A helical phenylalanine, with a tyrosine and another phenylalanine nearby, gave an aromatic center to the otherwise highly charged binding site on the target, a DUF3806 domain-containing protein from Pseudomonadota. All structures and binding outcomes described here were computed, and none was measured in an assay.

Target sequence: MTLDEEQLLARRQDGLEIFYKELMPVLVDFVDRLGIRPPHEVLNHAEQFAPYLETALADLEPADEDDRVWLTARVAYFVGEYFVQKYKGCWLVNDVKGSKSFARYVVGRFSKFPNGELMIDPFEVSFAFVGSARPRKLGDFLNEVDDSVVKAATLH

Starting minibinder sequence: MELPLANLSPEEQRRKQAEFKQEFLSLSEEEREEELEEVKSSISFFGAERFFAEDYGIKITRR

Predicted complex (target, then binder):
């Protein structure tokens, strides 16, 4: 691992608590802005909220690159939280040297699966969703990830 | 050497994040709005520009 990679990993590890503490109010605000009530319940009931987010986001068109980044980050927060709740996991920093999502904030450590190395990169999922053609179907992206994780878990 | 949150055991990480979530949800709606305003006003390491520039090569040109 190079010096630059070591410094990035260490900075991300030091930042994980702040990242998670910022995620909660930002995600709740996002859900509120979409008109979905009560928005704080997304933190306990993401699966029930997913169809409402799908409807709200299906035809949304970001005005420029700044708006696209804004939207991508917030959809990523929802995607990650969705799987944290579904598989009883947490947010973490990917410390696997050489992996695709190295040093990124990901979700994993799913207590529902014996494979403790399973990880989902919610930002990668969100980039694909936001870049997809309208009408966007958030559920299809969530289902694709779910199928992939279940398949990986059965190779136990 | 200190162990940051990221280096705790899986069970400890899950427990601590659940604790942070529980603390946030125990706040009143007004207190949660105050947390949001603090996040918006703070300079934080995670800020979208820094994260996307570092990981995706994306430069944000306005706020």

That phenylalanine, target F123, lay with Y105 and F127 beneath helix 3 of the 63-residue binder. Binder helix 1 ran past target Y20 and W91, helix 2 crossed target P25, and the tail reached target D64, D66 and D67. Each design was made from and compared with the parent, the best design up to that point. Its changes were carried forward only where stated.

L36Y, in binder helix 2, left predicted binding unchanged. The tyrosine kept the leucine's contacts with target P25, V26 and D29 and added hydrogen bonds to D29 and R33. Such bonds may have gained little over those the charged side chains could make with water.

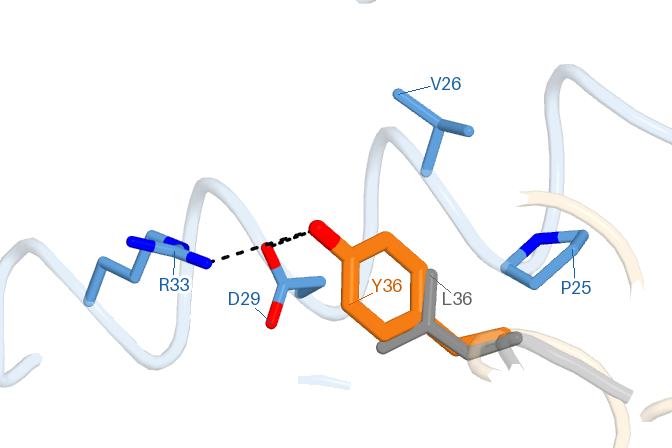
L36Y beside target P25, V26, D29 and R33, with the old side chain gray, the new one orange and target residues blue. In every panel, a dashed line is a polar contact in that particular model; some don't hold up in repeat predictions, and the text doesn't count them.

L5I+R32D came out far behind in the prediction. In the binder's opening loop, isoleucine retained target L16 but lost E17. In helix 2, aspartate gave up the arginine's contact with target H40, and binder L36 left target P25 and V26. Reversing the charge may have displaced that helix, although neither change was tested alone.

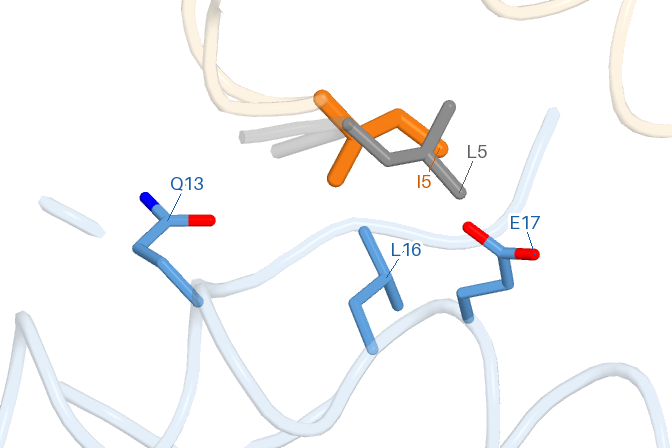
L5I with target Q13, L16 and E17.

F51V, in helix 3, was predicted to stabilize the complex, and this design became the parent. The phenylalanine had touched target R12, Y105 and F123, whereas valine reached only Y105. However, binder A48 now rested on target A73 and formed a backbone hydrogen bond to Y77, and binder Q17 gained one to target Y20. Removing the bulky ring probably let the helix sit more closely.

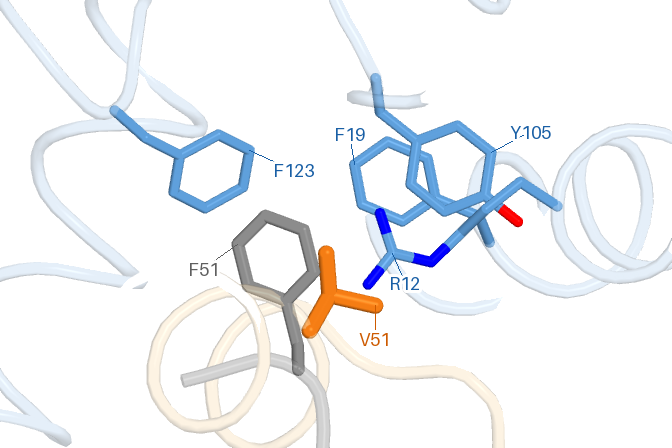
F51V with target R12, F19, Y105 and F123.

With A48S+D55S, both in helix 3, predicted binding was weaker. Serine at 48 lost the alanine's close fit against target A73, Y77 and F123, and serine at 55 lost the salt bridge to target R12. A hydroxyl may suit the largely nonpolar surroundings of position 48 poorly, but the two effects could not be separated.

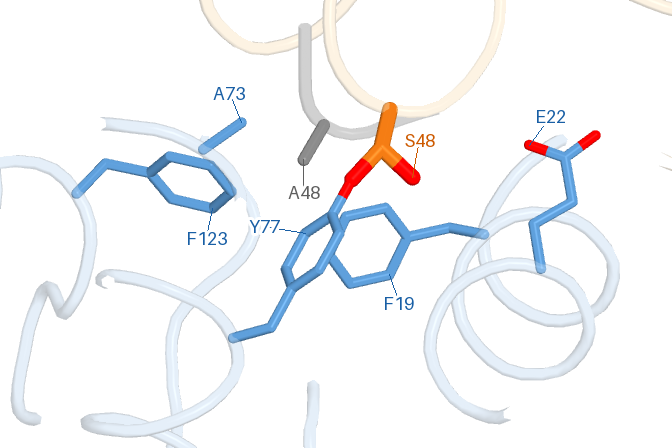
A48S with target F19, E22, A73, Y77 and F123.

D55E reduced predicted binding. The longer acid kept the salt bridge to target R12 and added one to R104, while binder I60 lost target V69 and binder Q17 lost its backbone bond to target Y20. The local contacts did not explain the result, though the distant losses suggested a shifted fit.

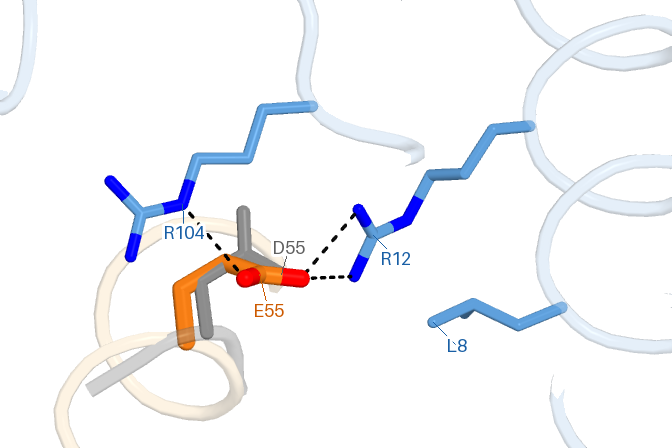
D55E with target L8, R12 and R104.

F52H, in helix 3, was predicted to destabilize the complex. Phenylalanine had filled a patch formed by target V69, T72, F123 and F127. Histidine kept only F123 of these and turned toward Y105, so the smaller, more polar ring probably left hydrophobic surface uncovered.

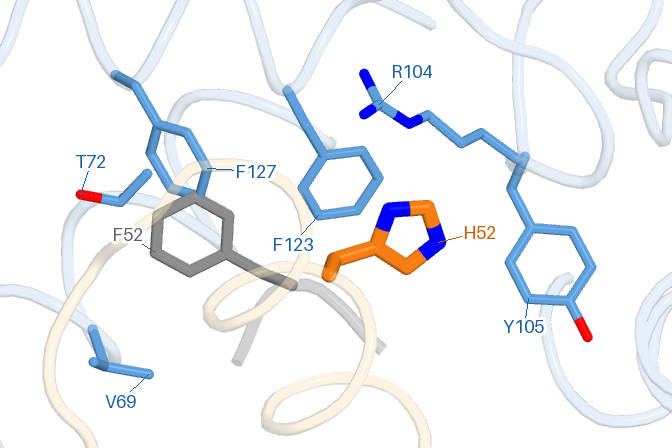
F52H with target V69, T72, Y105, F123 and F127.

The D55Y design came out level with the parent in the prediction. Tyrosine traded the salt bridge for packing against target R12, R104 and F123 and a hydrogen bond to the Y105 backbone. A negative charge therefore seemed dispensable at binder position 55 when other contacts replaced it.

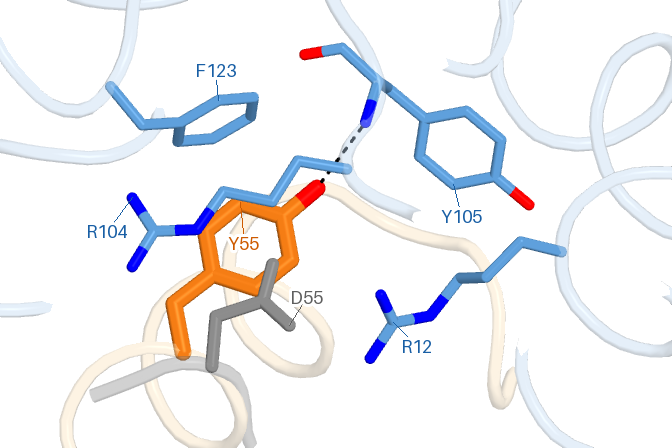
D55Y with target R12, R104, Y105 and F123.

For L25M+E54D, predicted binding was about the same. Methionine in helix 1 lay against target H40 and L43, as leucine had. The shorter acid in helix 3 lost the salt bridges to target R11 and R12, which suggested that they contributed little, unless the methionine compensated.

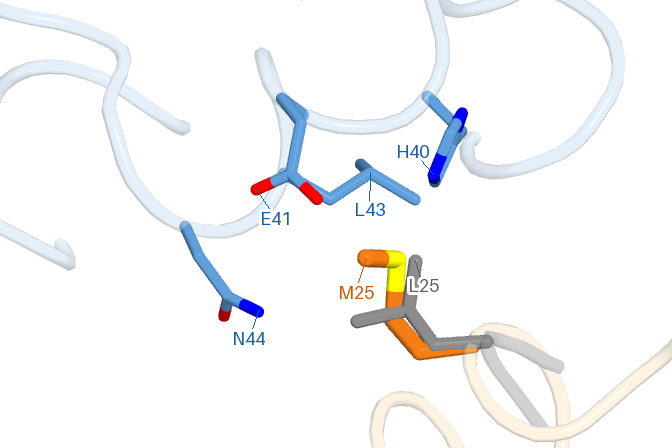
L25M with target H40, E41, L43 and N44.

I58E, in the binder's tail, came out behind in the prediction. Isoleucine had rested against target E65 and V69, but glutamate found no lasting partner, and binder T61 lost its backbone bond to target D66. This acidic stretch of the target likely repelled the added negative charge.

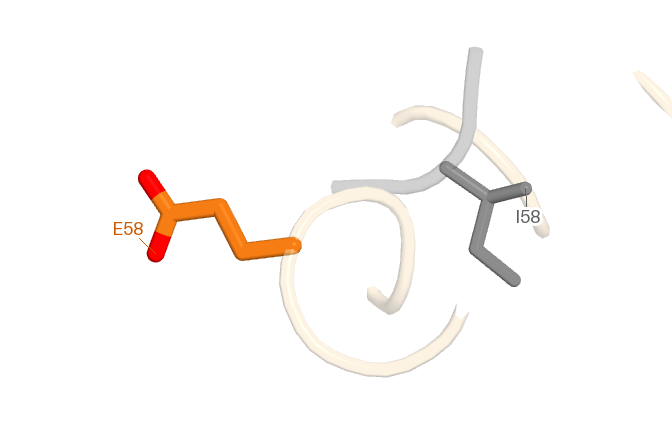
I58E, with the old binder laid onto the new pose and no target residue near enough to draw.

F46M+E49K weakened predicted binding. In the parent, loop residue F46 had covered target R11, G15 and I18, while E49 in helix 3 had lain along target V69, W70 and A73 and paired with R74. Neither replacement stayed in contact with the target. Loss of the ring and a positive charge near target R74 were both plausible causes.

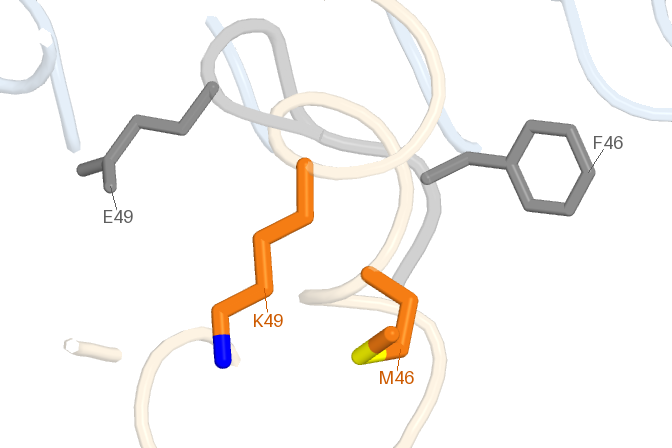
F46M+E49K, with the old binder overlaid on the new pose and no target residue within drawing range.

R14L, in helix 1, made no clear difference to predicted binding. Leucine preserved the contacts with target G89 and C90 but could not donate the arginine's hydrogen bond to the R109 backbone. The aliphatic part of the side chain appeared sufficient here.

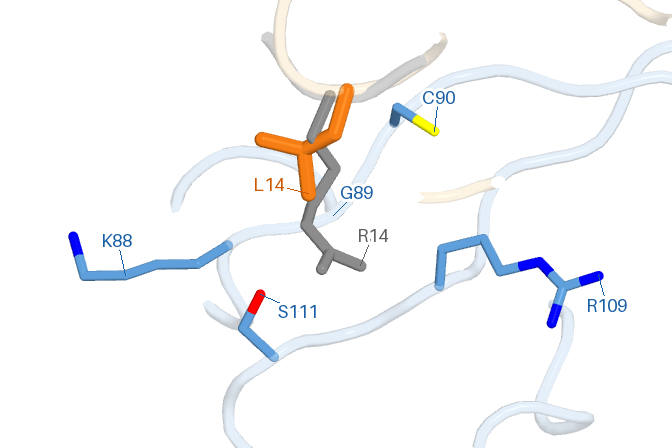
R14L with target K88, G89, C90, R109 and S111.

L25I+A48M was predicted to destabilize the complex. Isoleucine kept target L43 but lost H40. Methionine held target Y77 without the alanine's backbone bond or its contacts with A73 and F123, and neighboring binder E49 withdrew from target W70 and A73. Crowding at position 48 was a reasonable inference, although L25I may have contributed.

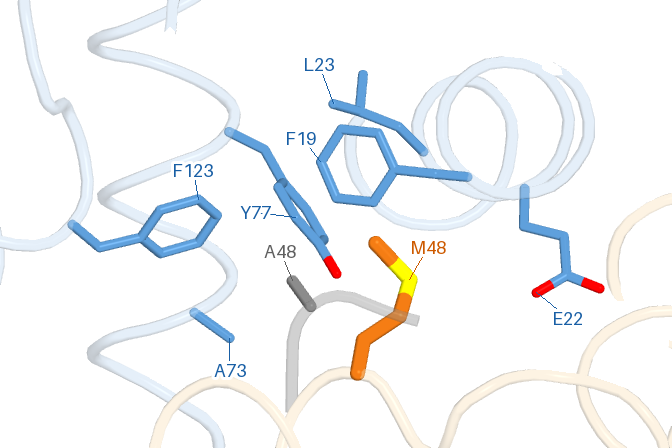
A48M with target F19, E22, L23, A73, Y77 and F123.

With P10D, in helix 1, predicted binding was unchanged. Aspartate stayed against target R109, where the proline had been, and formed a salt bridge with it. At the edge of the interface, that pair may only have repaid the cost of shedding water.

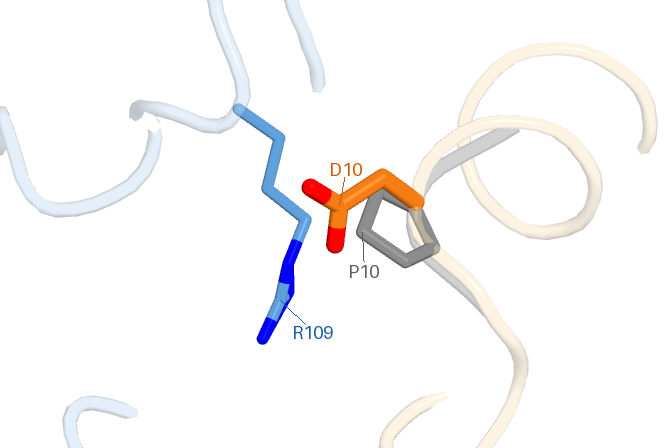
P10D with target R109.

N7K+L36A improved predicted binding, and both changes joined F51V in the parent. Loop position 7 only grazed target Q13, before and after. Alanine at 36 kept target P25 and D29, binder V39 took over the contact with target V26, and binder K40 gained a salt bridge to target D29. The smaller side chain may have let helix 2 settle closer, even though binder E37 also approached the like-charged D29. The share due to N7K was not isolated.

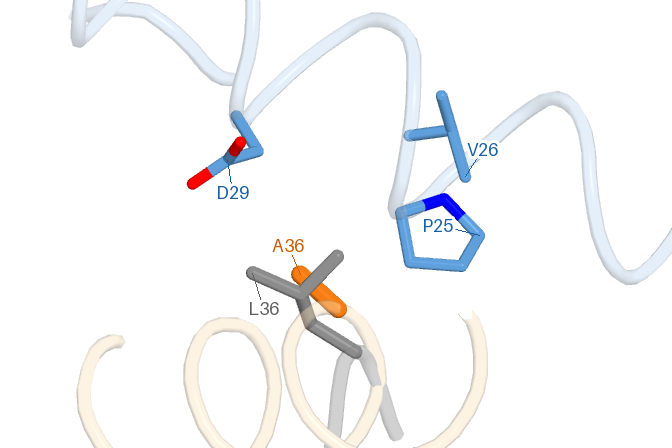
L36A with target P25, V26 and D29.

E49F+Y56W, both in helix 3, came out behind the new parent in the prediction. Phenylalanine retained target V69 and W70 but lost A73 and the salt bridge to R74. Tryptophan spread onto target F123 and E124 but lacked the tyrosine's hydrogen bond to R104. The added aromatic surface apparently did not make up for the polar contacts.

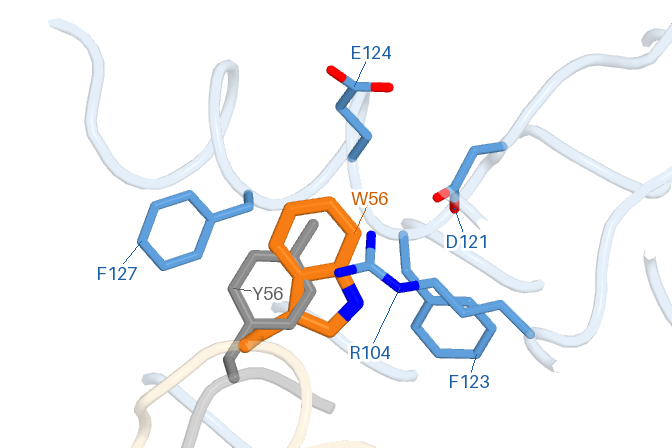
Y56W with target R104, D121, F123, E124 and F127.

F52L gave weaker predicted binding. Leucine touched target T72, A73 and F123 but no longer reached V69 or F127. Since histidine had lost these same residues, the position seemed to need both the span and the nonpolar character of a phenyl ring.

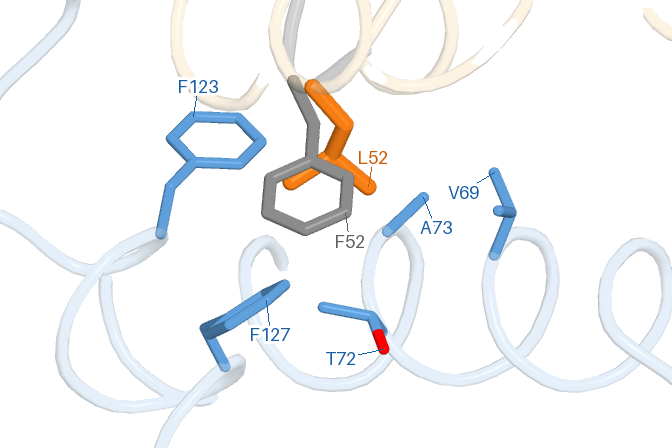
F52L with target V69, T72, A73, F123 and F127.

R62Y, near the binder's C terminus, was predicted to destabilize the complex. Arginine had formed salt bridges with target D64, D66 and D67 and a backbone hydrogen bond to D66. Tyrosine merely brushed target D66 and W70, presumably because a neutral ring could not complement the clustered negative charge.

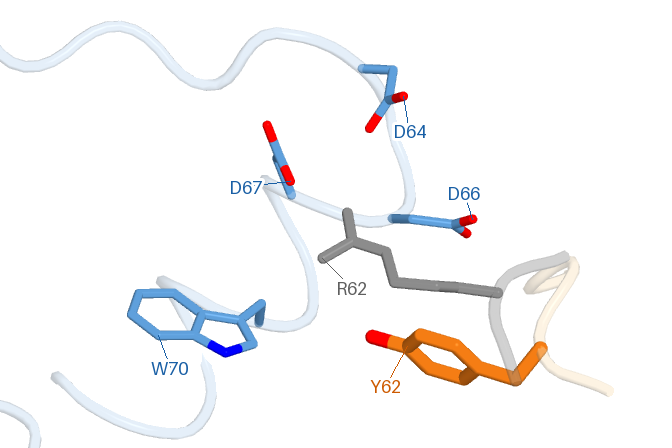
R62Y with target D64, D66, D67 and W70.

Q17K, in helix 1, reduced predicted binding. Lysine still touched target Y20 and bonded to the W91 backbone, but lost the glutamine's backbone bond to Y20 and its packing against C90 and W91. Binder R14 also let go of target G89, C90 and R109, so the glutamine may have helped position this whole stretch.

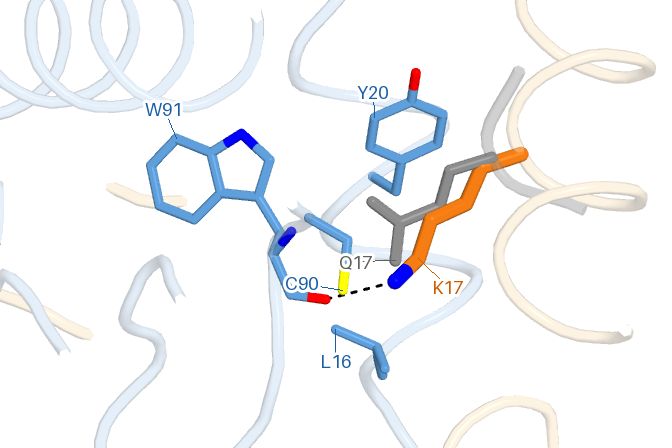
Q17K with target L16, Y20, C90 and W91.

A48M+D55E came out behind in the prediction. Methionine made no persistent contact where alanine had fitted, and binder F46 lost target R11, G15 and I18, although glutamate again bridged target R12 and R104. This was consistent with crowding at position 48, but D55E alone had already been unfavorable in an earlier parent.

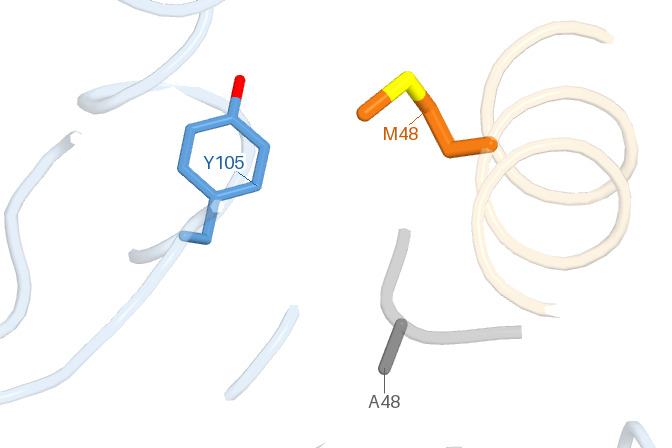
A48M with target Y105, the old binder laid onto the new pose.

The best design overall was N7K+L36A+F51V. Its predicted binding was stronger than that of the starting design, and its interface was modelled with confidence.

Final sequence: MELPLAKLSPEEQRRKQAEFKQEFLSLSEEEREEEAEEVKSSISFFGAERVFAEDYGIKITRR

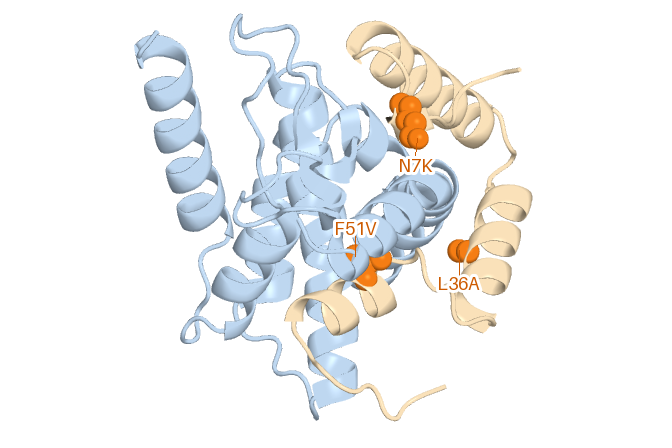
The whole final complex, with the target pale blue, the binder pale orange and the side chains that differ from the start as orange spheres.

Taken together, the predictions favored a binder with phenylalanine at 52 spanning target V69, F123 and F127, arginine at 62 against the target's aspartate cluster, glutamine at 17 beside target Y20 and W91, and a nonpolar side chain at 58. They also favored modest size where the helices approached the target: valine at 51 and, on the evidence of paired changes only, alanine at 36 and 48. Paired changes likewise supported keeping binder R32, F46, E49 and Y56. Binder positions 10, 14, 25 and 54 tolerated some substitution, and 55 accepted tyrosine but not glutamate. The predictions argued against an acid at 58, a smaller or more polar replacement at 52 and, less certainly, added bulk at 48 or reversed charge at 32 and 49. An extra hydrogen bond or salt bridge was not in itself enough to improve predicted binding.